Designing a minibinder against a Chryseobacterium oxidoreductase

The target is an SDR family NAD(P)-dependent oxidoreductase from Chryseobacterium, possibly just one domain of it.

Target sequence: MKTLSGNASLITGSGNSGIGHATSKEISAQGAKVITAGHNEEKLKKSASQLNILGLVPDQSQLKSMNKLVENVNKEFQKIDILLIIGSPFLKI

Starting binder, 76 residues: SVDFELEARDEAAADRVIEVVIRAARSVGARKLIVQADGIYLRVRVSPSTAERLERALRRIARANGMRLRRLPPPN

Backbone model:
Amino acid sequence: MKTLSGNASLITGSGNSGIGHATSKEISAQGAKVITAGHNEEKLKKSASQLNILGLVPDQSQLKSMNKLVENVNKEFQKIDILLIIGSPFLKI
Amino acid sequence: SVDFELEARDEAAADRVIEVVIRAARSVGARKLIVQADGIYLRVRVSPSTAERLERALRRIARANGMRLRRLPPPN
């Protein structure tokens, strides 16, 4: 049984590193809908294609504000249940 | 909100538990979960209502993986 079925996840920074790709793969394998976002378009698109998930390249306002990125994703996909920030984040906790 | 921090011995150790932490948080009913993986640190933000249940789960994960758990002070 997949423990994340019915969940939507936004993973940022994942297209730029092996850990982001591996984590996106693991979360998707647990049944979550995964959206991956990162600033390197070529690496992001390659990773997203390999995993058959959605890749988003943030625009300038979204790069400056995690809230704006989340708002855009929520408009497209209704909800985000899990936000994972990998590496040097847009937003410090 | 309430912020927790797990500190691993190295980055690979922190990376290995990212999915485990996410699944544990969801299993205790955390909603609108925020997780940050920052080097040897893994930080989790949850609502106050689920914080106690999550802390117990994170303590188990920390013990099993040789990590330190602490509750971060609230942002200003």

The site combines a target strand, I82 to I86, its flanking loops, a helix face running from I19 to Q30, and T3, L4 and N7 near the N-terminus. The binder's second strand pairs with the target strand through the backbone of L33, V35 and A37, while its first helix lies across the neighboring, largely hydrophobic surface.

All structures and binding effects here are computational predictions, with no experimental measurements behind them. Each candidate is built from the baseline, the best design so far, and compared with it.

1. Modeling suggests that with R26K the binder gains affinity. In the first helix, lysine does what arginine did, packing on target L4 and I82 and hydrogen bonding to N7. Binder L33 loses its packing on I82, so the contacts offer no clear explanation for the gain. K26 joins the baseline.

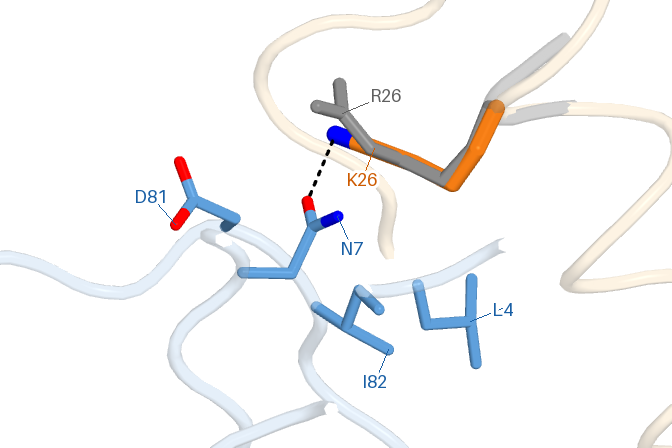
R26K beside target L4, N7, D81 and I82, with the old side chain in gray, the new one in orange and the target's residues in blue. These views use one predicted model apiece and draw its polar contacts as dashes; the text follows the consensus of the predictions, so the two can differ.

2. Following K26R, L33I and R45Q, the binder is expected to bind about as tightly as the baseline. Arginine keeps the hydrogen bond to target N7 but leaves I82, and I33 preserves the strand pairing. On the third strand, Q45 trades packing on target I93 for a hydrogen bond to its backbone. Gains and losses may cancel, and the baseline stays.

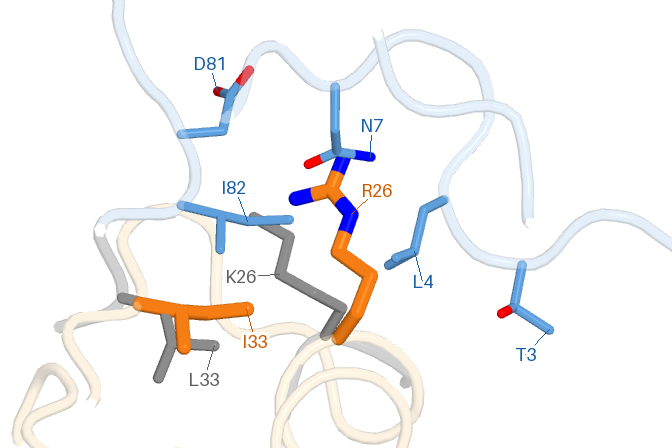
K26R and L33I near target T3, L4, N7, D81 and I82.

3. A37F is probably a worse binder, by prediction. The backbone still pairs with target I85 and G87, and the new ring reaches target I19, but binder I18 loses its own contact with I19. The ring may be crowding the helix instead of filling free space. Alanine stays.

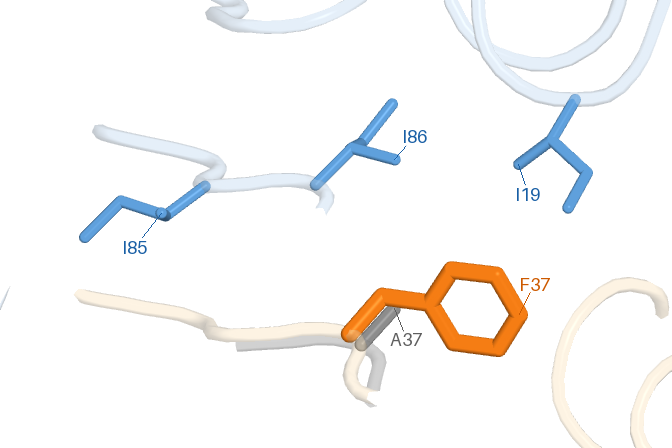
A37F with target I19, I85 and I86.

4. The next mutation is R45D, and the result is a far looser binder in the prediction. Arginine packed on target I93; with aspartate, the complex cannot be modeled reliably, so there are no new contacts to read. A short, charged side chain may suit that hydrophobic neighbor poorly. The mutation is dropped.

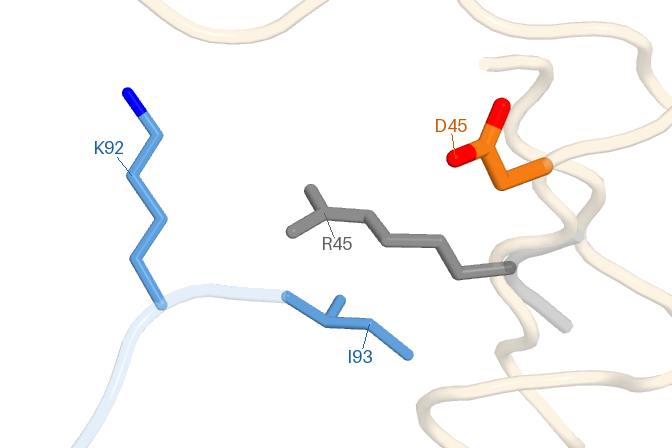
R45D, laid onto the earlier design's pose, near target K92 and I93.

5. When L33F is applied, predicted binding should stay about the same. The backbone bonds to target D81 and L83 persist and the ring packs on I82. However, binder K26 loses I82, R23 loses L4 and I34 loses I93. The ring seems to redistribute packing, and the baseline keeps leucine.

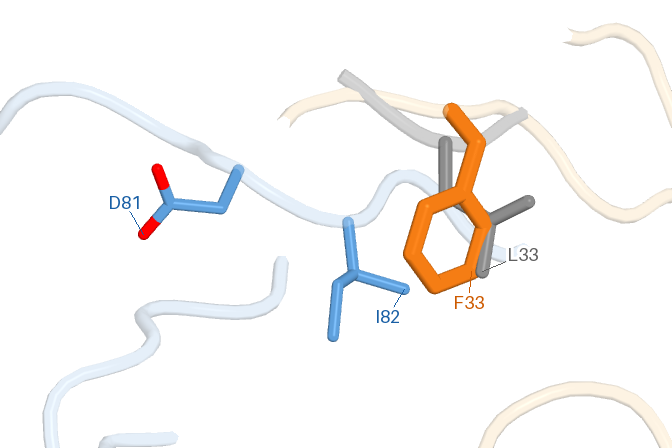
L33F beside target D81 and I82.

6. Modeling suggests that K26E costs the binder a great deal of affinity. Glutamate still touches target L4 but gives up I82 and the hydrogen bond to N7. Binder I22 and R23 also lose L4, and a new salt bridge from R23 to target E26 does not make up for it. A shorter, acidic side chain near target D81 plausibly unsettles this end of the helix. Lysine stays.

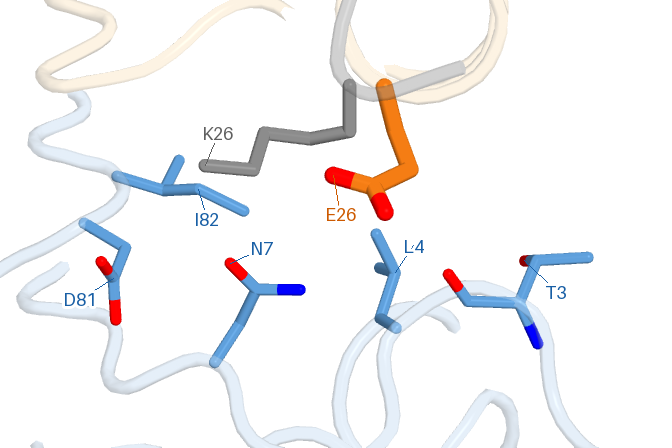
K26E among target T3, L4, N7, D81 and I82.

7. Following S1P, the binder is predicted to bind more tightly. Neither residue makes a lasting contact from this terminal loop, and the only interface change is that binder R45 stops packing on target I93. The contacts do not account for the improvement, though they suggest that this packing is dispensable. P1 enters the baseline.

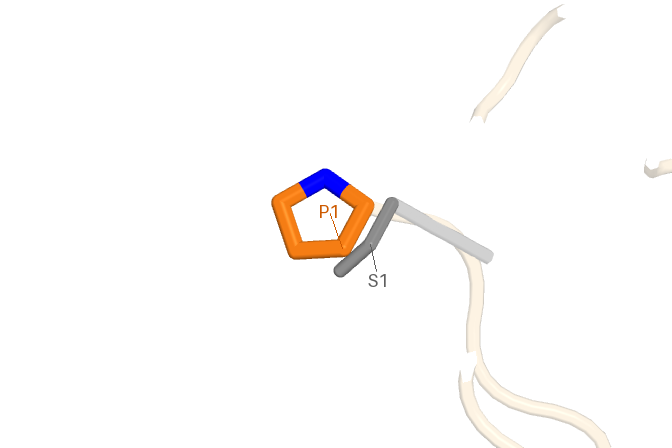
S1P, with no target residue close enough to be drawn.

8. D15N is probably a neutral change for predicted binding. Aspartate and the similarly shaped asparagine both pack on target I19 from the first helix, so the negative charge seems to matter little. The baseline keeps D15.

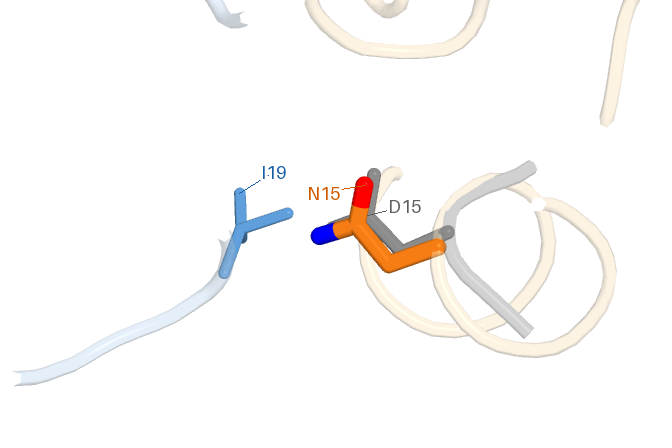
D15N beside target I19.

9. This candidate combines E11L, R23H and A37Y, and it is modeled as a far looser binder. Position 11 has no steady target contact either way. H23 hydrogen bonds to target T3 but lacks arginine's reach to L4 and Q30, while Y37 puts a ring against target I19, as phenylalanine did. Either could hurt, but their effects cannot be separated. None of the mutations is kept.

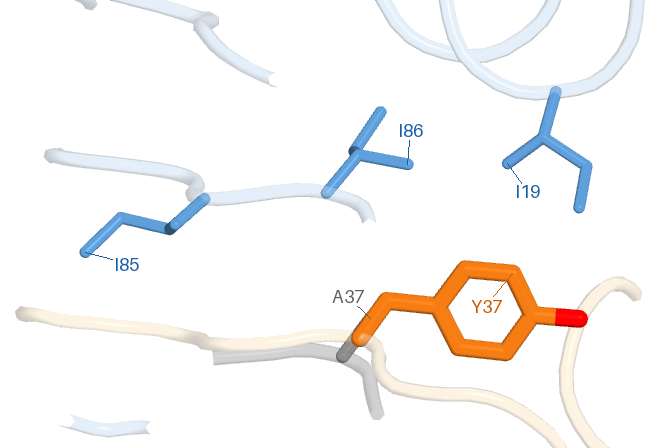
A37Y with target I19, I85 and I86.

10. When K26I, L33I and V35L are applied, predicted binding should weaken. I26 packs on target L4 and I82 but has no polar tip to bond with N7. I33 and L35 keep the strand paired, with I33 now touching I82 and L35 still on L84. The pose shifts: binder I22 and R23 leave L4, while R23 and K32 form salt bridges to target E26 and D81. Those bridges apparently do not repay the losses, and the baseline stands.

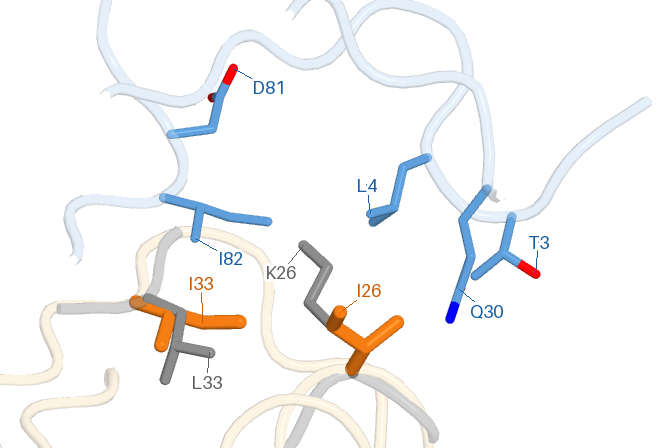
K26I and L33I, with the old binder laid onto the new pose, near target T3, L4, Q30, D81 and I82.

11. Modeling suggests that with E19P, K26F and A37M the binder loses much of its affinity. P19 removes a negative charge beside target E26, but proline tends to disrupt a helix. F26 packs on target L4, N7 and I82 without the hydrogen bond, and M37 adds nothing to the backbone pairing. Binder D38, Y41 and R43 gain packing on target F90 even so. No single mutation can be blamed, and all are dropped.

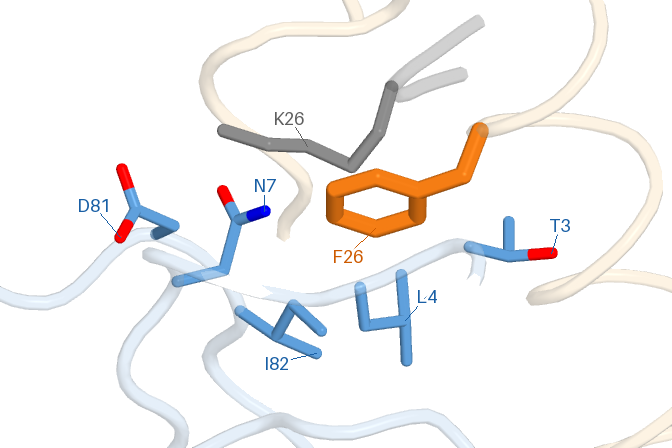
K26F among target T3, L4, N7, D81 and I82.

12. Following K32Y, the binder is expected to bind less tightly. From the loop before the second strand, lysine only grazes target D81, whereas tyrosine packs on I80. The added contact does not explain the decline, though losing a positive charge near D81 might. K32 stays.

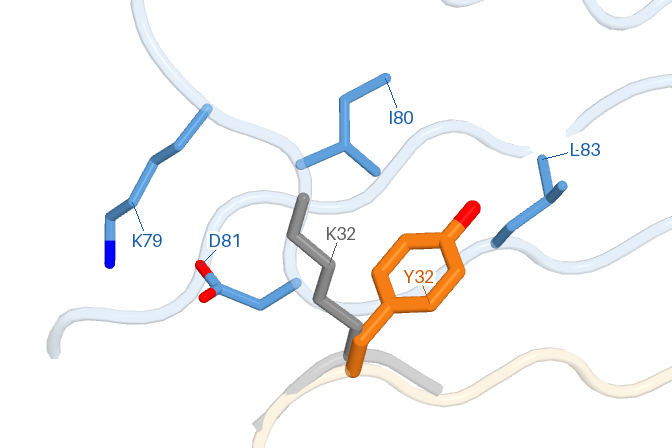
K32Y near target K79, I80, D81 and L83.

13. A37W is probably a much worse binder, according to the model. Tryptophan keeps the strand pairing and packs on target I19 and I86, but binder D15 loses I19. As with phenylalanine, a ring here appears to compete with the helix for the same residue. The baseline is unchanged.

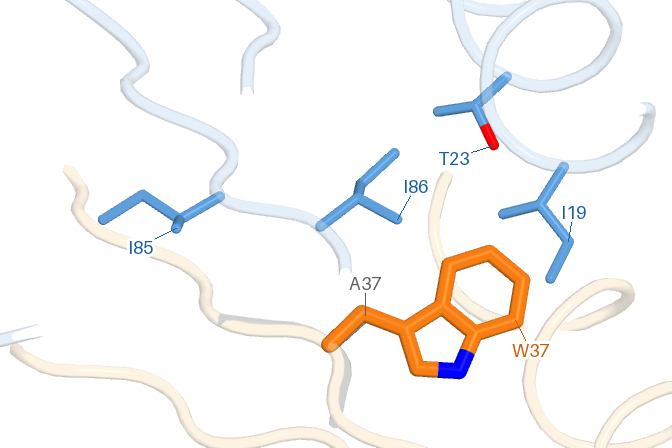
A37W among target I19, T23, I85 and I86.

14. Next come E19V, D38H and Y41V, and the result is a tighter binder in the prediction. V19 removes the like-charge pairing with target E26 and packs on both E26 and I27. At the end of the second strand, D38 only brushed target G87; H38 hydrogen bonds to the backbone of G87 and S88 and packs on S88, P89 and F90. V41 reaches F90, which tyrosine did not steadily touch, and binder R43 joins it. Less repulsion and a better grip on the loop are both plausible causes, with neither tested alone. All three mutations enter the baseline.

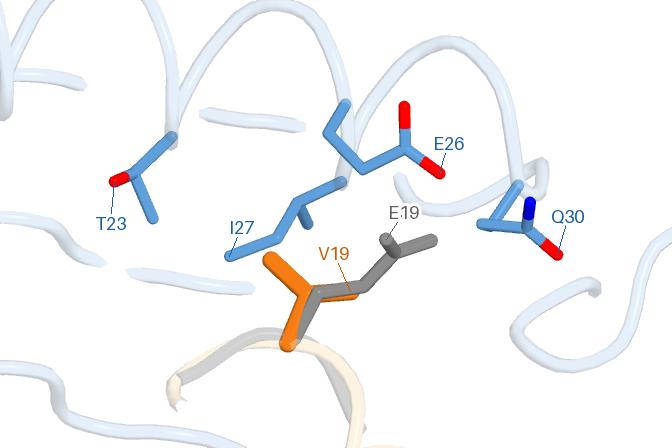
E19V facing target T23, E26, I27 and Q30.

15. When A37W is applied to this new baseline, predicted binding should weaken. Tryptophan again packs on target I19 and I86 while binder D15 loses I19, and now V19 loses target I27 too. The improved surroundings still seem to leave too little room for the ring, so alanine stays.

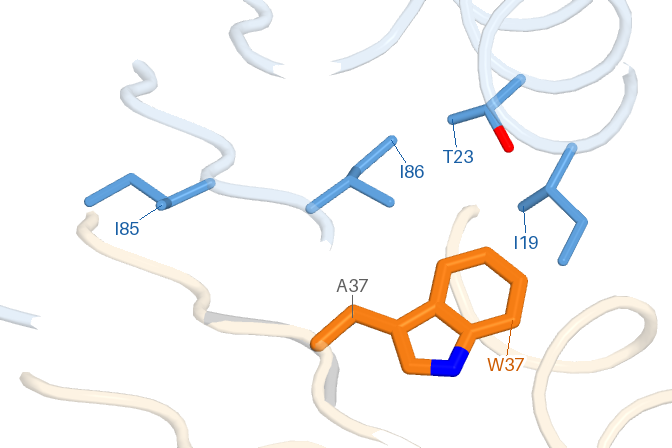
A37W on the updated baseline, with target I19, T23, I85 and I86.

16. Modeling suggests that with D15L, Q36R and R43A the binder's affinity falls sharply. L15 packs on target I19 as aspartate did. R36 keeps I85 but loses glutamine's packing on F90 and its hydrogen bond to the L91 backbone. A43 no longer reaches F90, and binder H38 loses its bond to G87. The combined loosening of the target loop is a likely cause, and the candidate is set aside.

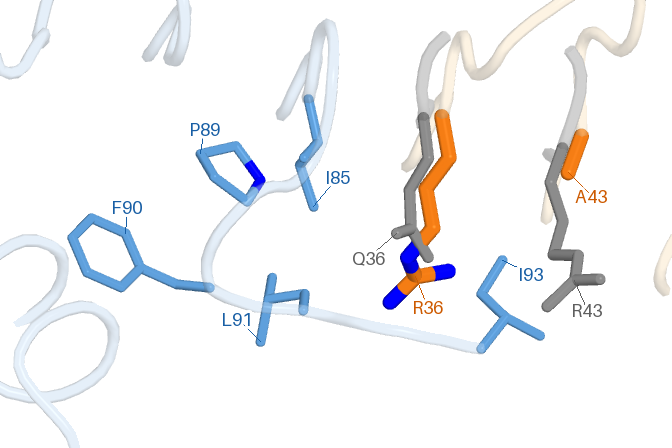
Q36R and R43A near target I85, P89, F90, L91 and I93.

17. Following I18A, the binder is predicted to bind far less tightly. Isoleucine reaches from the helix to target L84, while alanine makes no steady contact, and binder V19 slips from target I27 toward T23. The smaller side chain probably leaves a hydrophobic gap where the helix meets the paired strands. I18 stays.

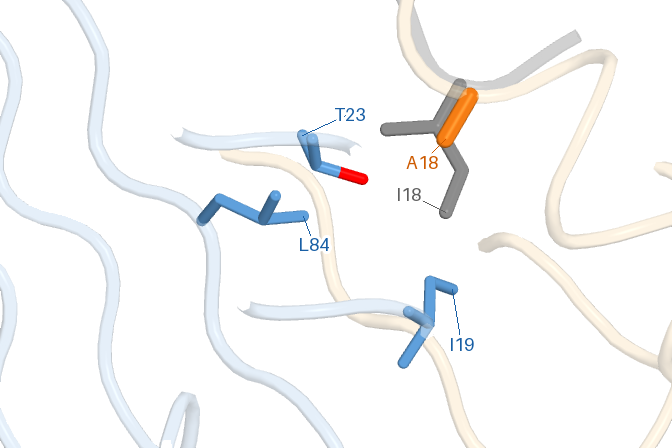
I18A near target I19, T23 and L84.

The best design overall is candidate 14, carrying S1P, E19V, R26K, D38H and Y41V. It is predicted to bind far better than the start, with a confidently modeled interface.

Final sequence: PVDFELEARDEAAADRVIVVVIRAAKSVGARKLIVQAHGIVLRVRVSPSTAERLERALRRIARANGMRLRRLPPPN

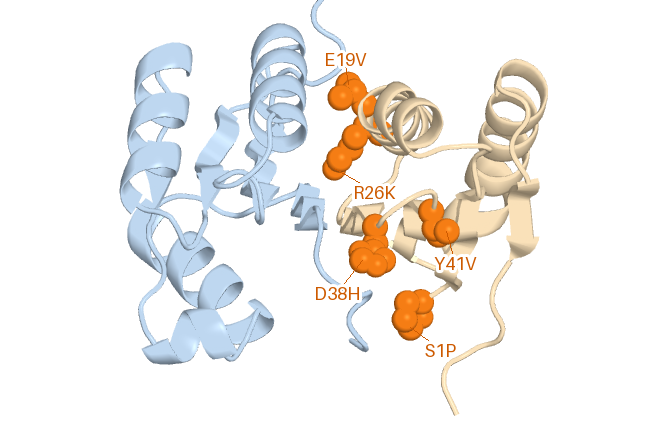
The final complex, with the target in pale blue, the binder in pale orange and side chains that differ from the start as orange spheres.

The predictions favor a binder that pairs its backbone with the target strand through positions 33, 35 and 37, and covers the adjoining surface with hydrophobic side chains: I18 and V35 on target L84, I22 on L4 and I82, and I34 on L83 and I93. Binder position 26 does best with lysine, which both packs and hydrogen bonds to target N7; every candidate lacking that bond fares worse. Position 37 does best as alanine, while 15 tolerates asparagine and 33 phenylalanine.

The favored design also places a neutral valine at 19 beside target E26, and holds the target loop around F90 with Q36, H38, V41 and R43, although the evidence for these comes from combined mutations. The predictions argue against rings at binder position 37, shrinking I18, glutamate at 26, aspartate at 45 and tyrosine at 32.